# Designing a minibinder against an organic solvent tolerance-like domain

The target was an organic solvent tolerance-like N-terminal domain-containing protein from Oxalobacteraceae, and the binder was a miniprotein of 75 residues.

Target sequence: MRFLLAALALTLPMLASAERADRFQKTVISYDGDMHYDTVKGVSKFSDHVEASKGSLLISSDYLTAAQSPEGDYLYTVTSLKDNVAKFKQKQDSANDKWVNGEGKSIAYREKDDLLTIDDNAKVRIIENGNVTGEATGAKITYDAKTEQIVVKSASDTTGSGKKVRSMLILMPKPAPLKK

Starting binder: MIIFEGGDVEIRAWVRPVDPKGKPPQYHVEIRARKKGSGKKRNMLVIFKDKEDMEAFLKSSELEEFIESLIEALQ

The site consisted mainly of β-strands and their connecting loops. The binder's fourth strand paired with the target's through backbone hydrogen bonds to T27, I29 and Y31, while a binder loop reached toward target residues 68 to 72. All structures and effects on binding described here were computed, not measured. Each mutant was made from the incumbent, the best design up to that point, and compared with it.

## The paired strand

Introducing P24K/I47Y into the binder lowered its predicted affinity. Binder P24 had rested against target E71 and G72 and made a backbone hydrogen bond to Q68, whereas lysine only grazed E71. Binder Y47 kept the strand pairing, added packing against target I29, A66 and Y76, and hydrogen-bonded to S44. Losing the rigid proline may have outweighed these additions, although the changes were not tested separately.

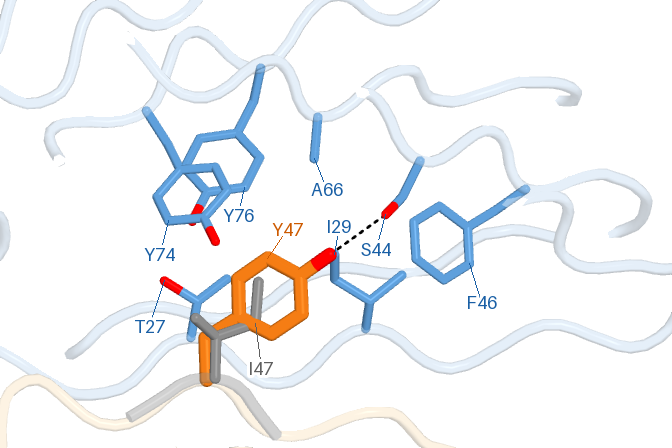
I47Y among target T27, I29, S44, Y74 and Y76, with the old side chain gray, the new one orange and target residues blue. Dashes in these pictures mark polar contacts in a single prediction; only those that persist from model to model count as bonds in the text.

Against the incumbent, M44Y/L45V came second in predicted binding. Binder V45 preserved the leucine's contacts with target I29 and F46, but Y44 kept only S30 and let go of V28. Nearby, binder K41 lost its packing and its salt bridge to target D34. A bulky ring may have fitted poorly where flexible methionine had lain, disturbing the end of the strand.

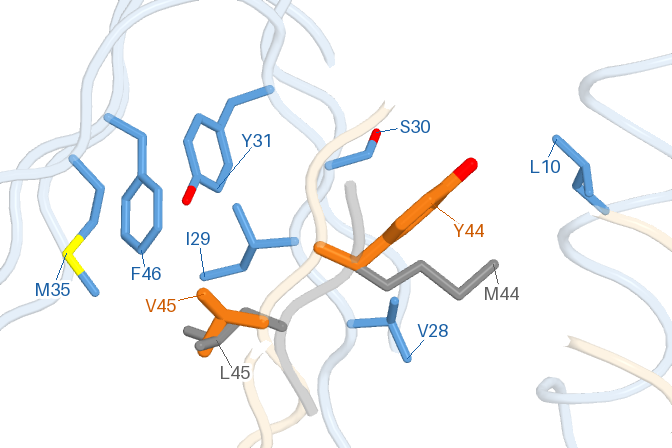
M44Y/L45V near target V28, I29, S30 and F46, with the old binder laid onto the new pose.

With W14F/M44R, the binder was predicted to bind far worse. Binder position 14 had no steady target contact with either ring, so any effect there was presumably indirect. Binder R44 lay against target V28 and S30 as methionine had, but placed a charge beside a hydrophobic valine. New hydrogen bonds formed to target Y31 and G33, while binder K41 and R42 lost some packing. These contacts did not readily explain so large a drop.

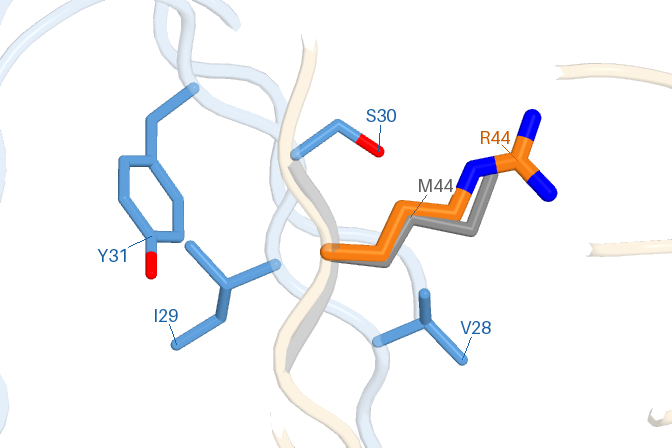
M44R beside target V28, I29, S30 and Y31.

## The loop and its surroundings

The predicted outcome of K21F/K23Y was no real change in binding. Binder position 21 only brushed the target with either side chain. At position 23, tyrosine gave up the lysine's hydrogen bond to the backbone of target Q68 but spread across target K41, G42 and P70. The extra packing may have offset the lost bond, and the incumbent stayed.

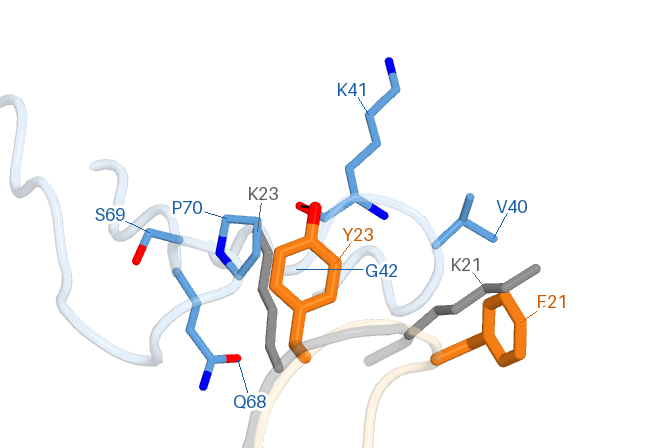
K21F/K23Y near target V40, K41, G42, Q68 and P70.

K23R/H28R pushed predicted binding upward, and this mutant became the incumbent. Binder R23 kept the lysine's hydrogen bonds to the backbones of target K41 and Q68, added one to V40, and lay against K41 and G42. Arginine's guanidinium group can donate hydrogen bonds in several directions, which suits a cluster of backbone carbonyls. On the binder's third strand, R28 hydrogen-bonded to target S44, which histidine had scarcely reached. Either arginine, or both, could have supplied the gain.

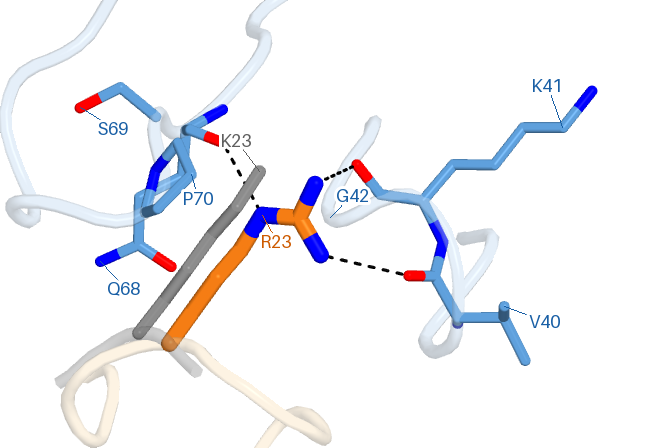
K23R beside target V40, K41, G42, Q68 and S69.

Introducing P20A/N43S raised predicted affinity, and both changes were carried forward. Binder A20, like the proline, only skimmed target Y37 and T39. Binder S43 paired with and rested against target Y31 just as asparagine had. The contacts left the improvement unexplained.

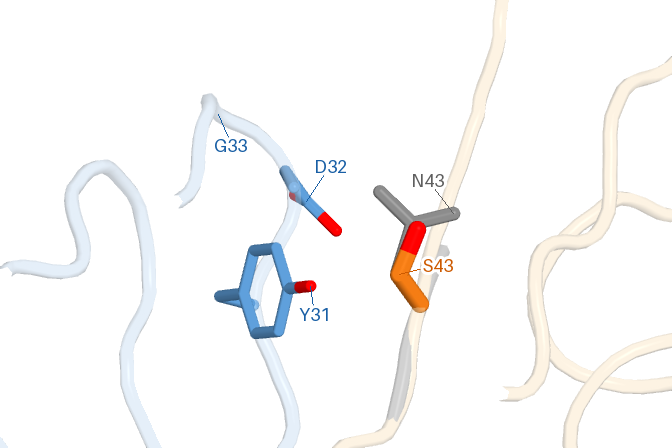
N43S beside target Y31, D32 and G33.

Between P24Y/S43K and the incumbent, the predicted advantage went to the incumbent by a wide margin. The pose shifted. Binder Y24 left the proline's place at target E71 and G72 for the patch around K41, G42 and Q68, where binder R23 lost its backbone-directed hydrogen bonds. Binder K43 kept the strand pairing and added bonds to the backbones of target D32 and G33. Displacement of the loop was a plausible cause, consistent with the earlier loss when P24 was replaced.

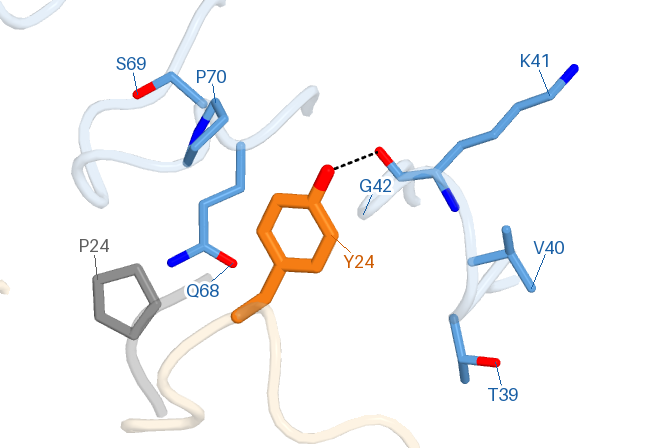
P24Y near target K41, G42, Q68, S69 and P70.

## Around the acidic end of the target strand

When R42Q/F66W was made, the binder was expected to bind far worse. Binder R42 had formed salt bridges with target D32 and E51, hydrogen-bonded to the backbone of H49, and lain along S30 and Y31. The shorter, neutral glutamine offered only a hydrogen bond to S30. On the binder's second helix, W66 met target V28 as phenylalanine had, so the lost arginine was the likelier cause.

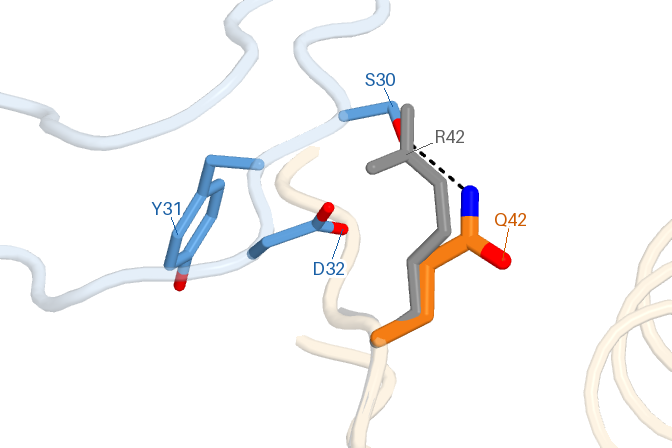
R42Q near target S30, Y31 and D32, with the old binder laid onto the new pose.

The outcome of K41L/R42L was a large predicted loss of binding. Neither leucine held a steady contact with the target. Binder K41's salt bridge to target D34 disappeared, along with the whole network around binder R42. Hydrophobic side chains apparently had little to offer this acidic patch.

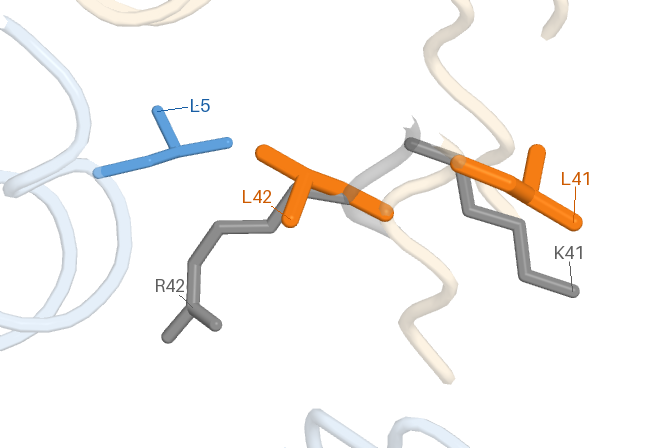
K41L/R42L with target L5, the old binder laid onto the new pose.

G22N/E30L left predicted binding about where it was and was not kept. Binder position 22 only grazed target P70 before and after, and position 30 remained at the fringe of target Y31. Binder K21 gained a backbone hydrogen bond to target T39, without evident benefit. Both changed positions seemed too peripheral to matter much.

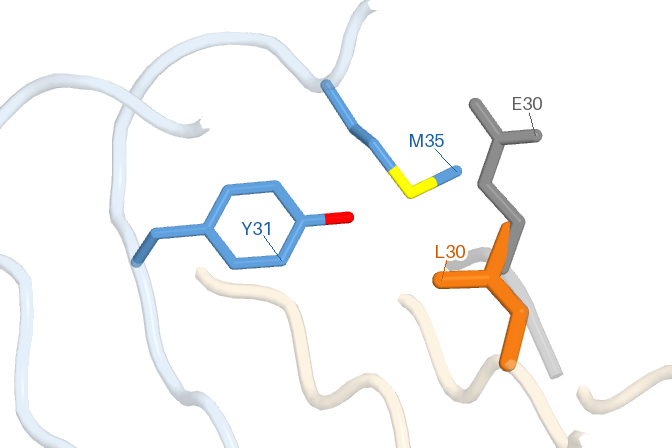
E30L near target Y31 and M35.

Introducing K41H/S43T lowered the binder's predicted affinity. Binder T43 reproduced the serine's contacts with target Y31. Binder H41 hydrogen-bonded to the backbone of target D32 but lost the lysine's packing and its salt bridge to D34. Histidine is shorter and mostly uncharged at neutral pH, which probably made it a poor substitute.

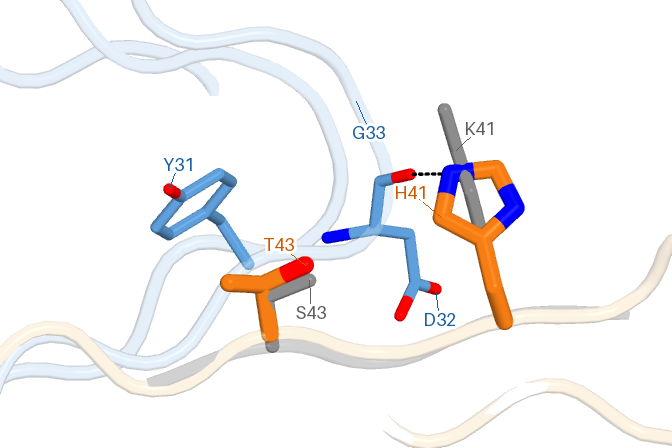
K41H/S43T beside target Y31, D32 and G33, with the old binder laid onto the new pose.

Set against the incumbent, R42L/S43N fell far behind in predicted binding. Binder L42 again found no steady contact, and the neighbouring K41 lost its bridge to target D34. Binder N43, the starting residue, kept its pairing with target Y31 and added a hydrogen bond there. Undoing the serine may have cost something, but the feature shared with the R42Q/F66W and K41L/R42L mutants was removal of R42.

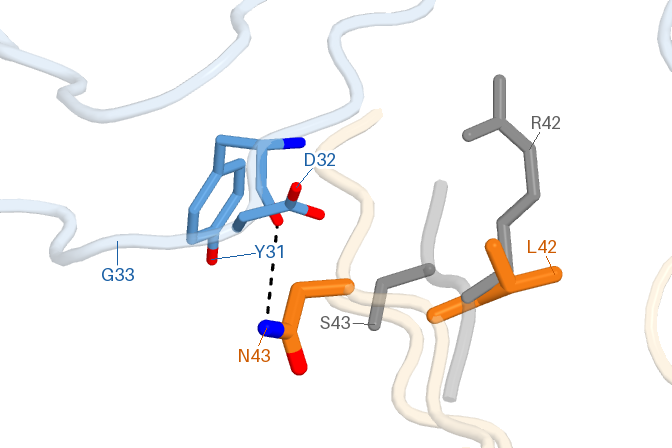
R42L/S43N beside target Y31, D32 and G33, with the old binder laid onto the new pose.

## The flanks of the site

With Q26K/K49R, the binder was predicted to bind about equally well, and the incumbent remained. Binder K26 exchanged the glutamine's hydrogen bonds to target Y37 and Y74 for packing against G72 and Y74 and a bond to the G72 backbone. Binder R49 lost the lysine's salt bridge to target E111, but also its closeness to the like-charged target K54. These gains and losses may have cancelled.

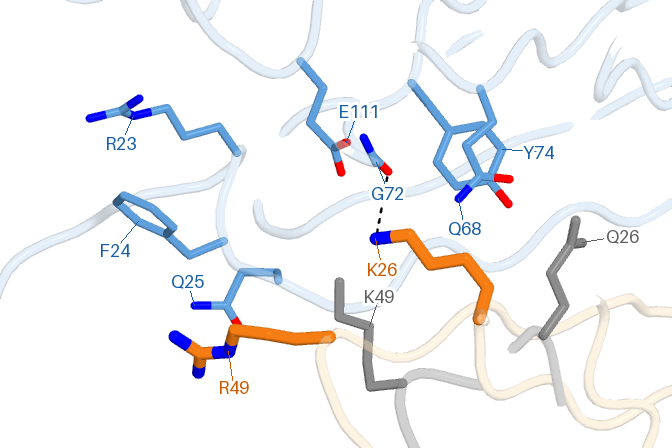
Q26K/K49R with target F24, Q68, G72, Y74 and E111.

The outcome of F4Y/D19K was a predicted gain in binding, making this mutant the incumbent. Binder position 4 had no steady target contact with either ring, and K19 only brushed target Y37 and T39, which the aspartate had not steadily touched. Further along the binder loop, K21 gained a backbone hydrogen bond to target T39 and P24 one to Q68. The loop may have settled better, but the same bonds had appeared in the neutral Q26K/K49R mutant, so the cause remained uncertain.

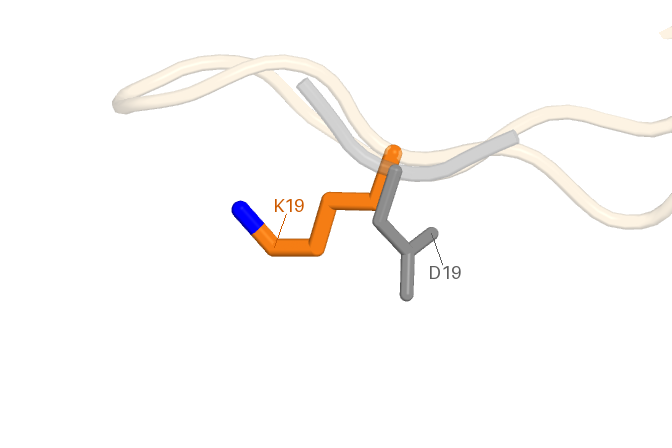
D19K, with no target residue close enough to be drawn.

Q26N/V46E pushed predicted binding downward. Binder N26 kept the hydrogen bond to target Y74. Binder E46 gained a salt bridge to target K26 but lost the valine's packing against V28. Binder I47 also lost its backbone pairing with target T27, and binder K49 its bridge to E111. Valine favors β-strands more than glutamate does, so the new charge pair may have come at the price of a frayed strand.

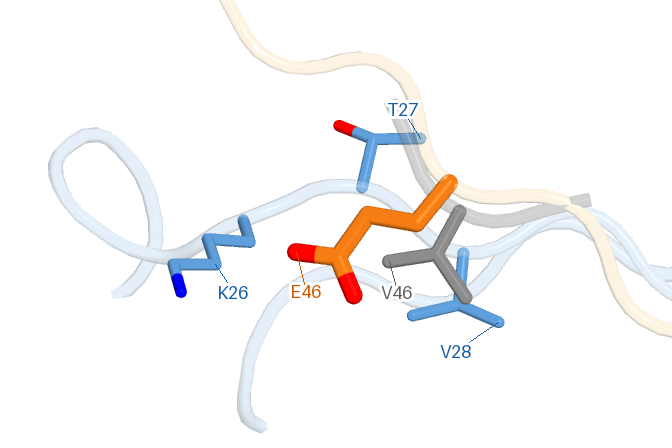
V46E beside target K26, T27 and V28.

Introducing A20L/M44V left predicted affinity essentially unchanged, and the changes were not kept. Binder L20 extended the alanine's contact with target T39 to Y37, while V44 only grazed the target strand where methionine had rested on S30. Binder K21 and R23 lost their hydrogen bonds to target T39 and V40, respectively. Position 44 thus appeared to tolerate a small hydrophobic residue.

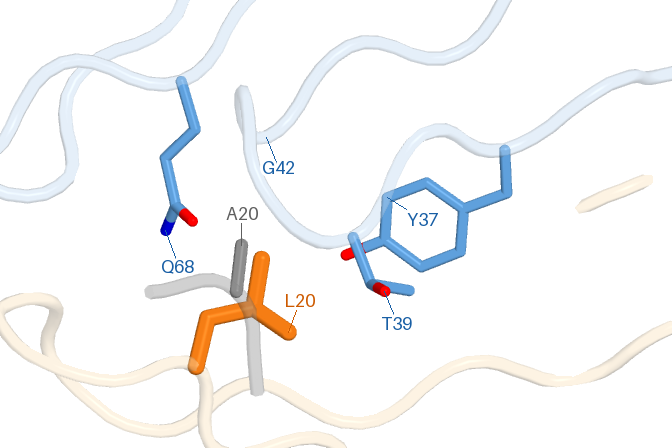
A20L near target Y37, T39, G42 and Q68.

## What the target wants from a binder

The best design carried F4Y, D19K, P20A, K23R, H28R and N43S. It was predicted to bind far better than the starting design, with a confidently modelled interface.

Final binder: MIIYEGGDVEIRAWVRPVKAKGRPPQYRVEIRARKKGSGKKRSMLVIFKDKEDMEAFLKSSELEEFIESLIEALQ

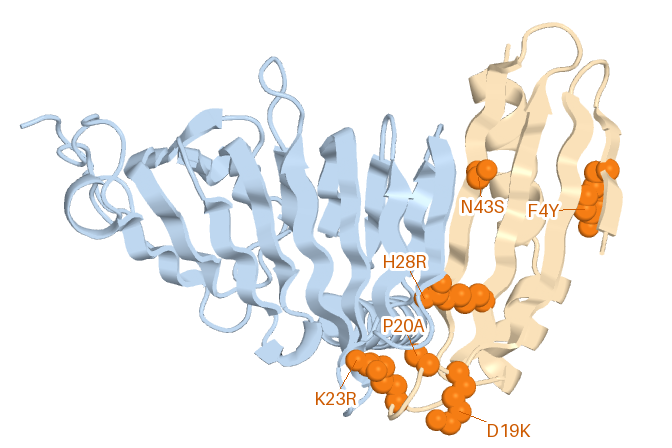
The final complex, with the target pale blue, the binder pale orange and the side chains that differ from the start shown as orange spheres.

The predictions favored an intact strand pairing from binder positions 43, 45 and 47 to target Y31, I29 and T27. Along that strand they favored serine at 43 and hydrophobic side chains of modest bulk at 44 to 47. At its start they favored long, positive side chains, above all R42 for target D32 and E51, with K41 for D34.

On the other side of the interface, the favored binder had R23 bonding to the backbones of target V40, K41 and Q68, P24 against E71 and G72, and R28 reaching S44 and Y74. Binder Y4, K19 and A20 came with predicted gains that their direct contacts did not explain.

The predictions argued against neutral residues at binder positions 41 and 42, replacement of P24, tyrosine or arginine at 44, and glutamate at 46. Because the changes came in pairs, these preferences were inferences, with the firmest support for keeping R42.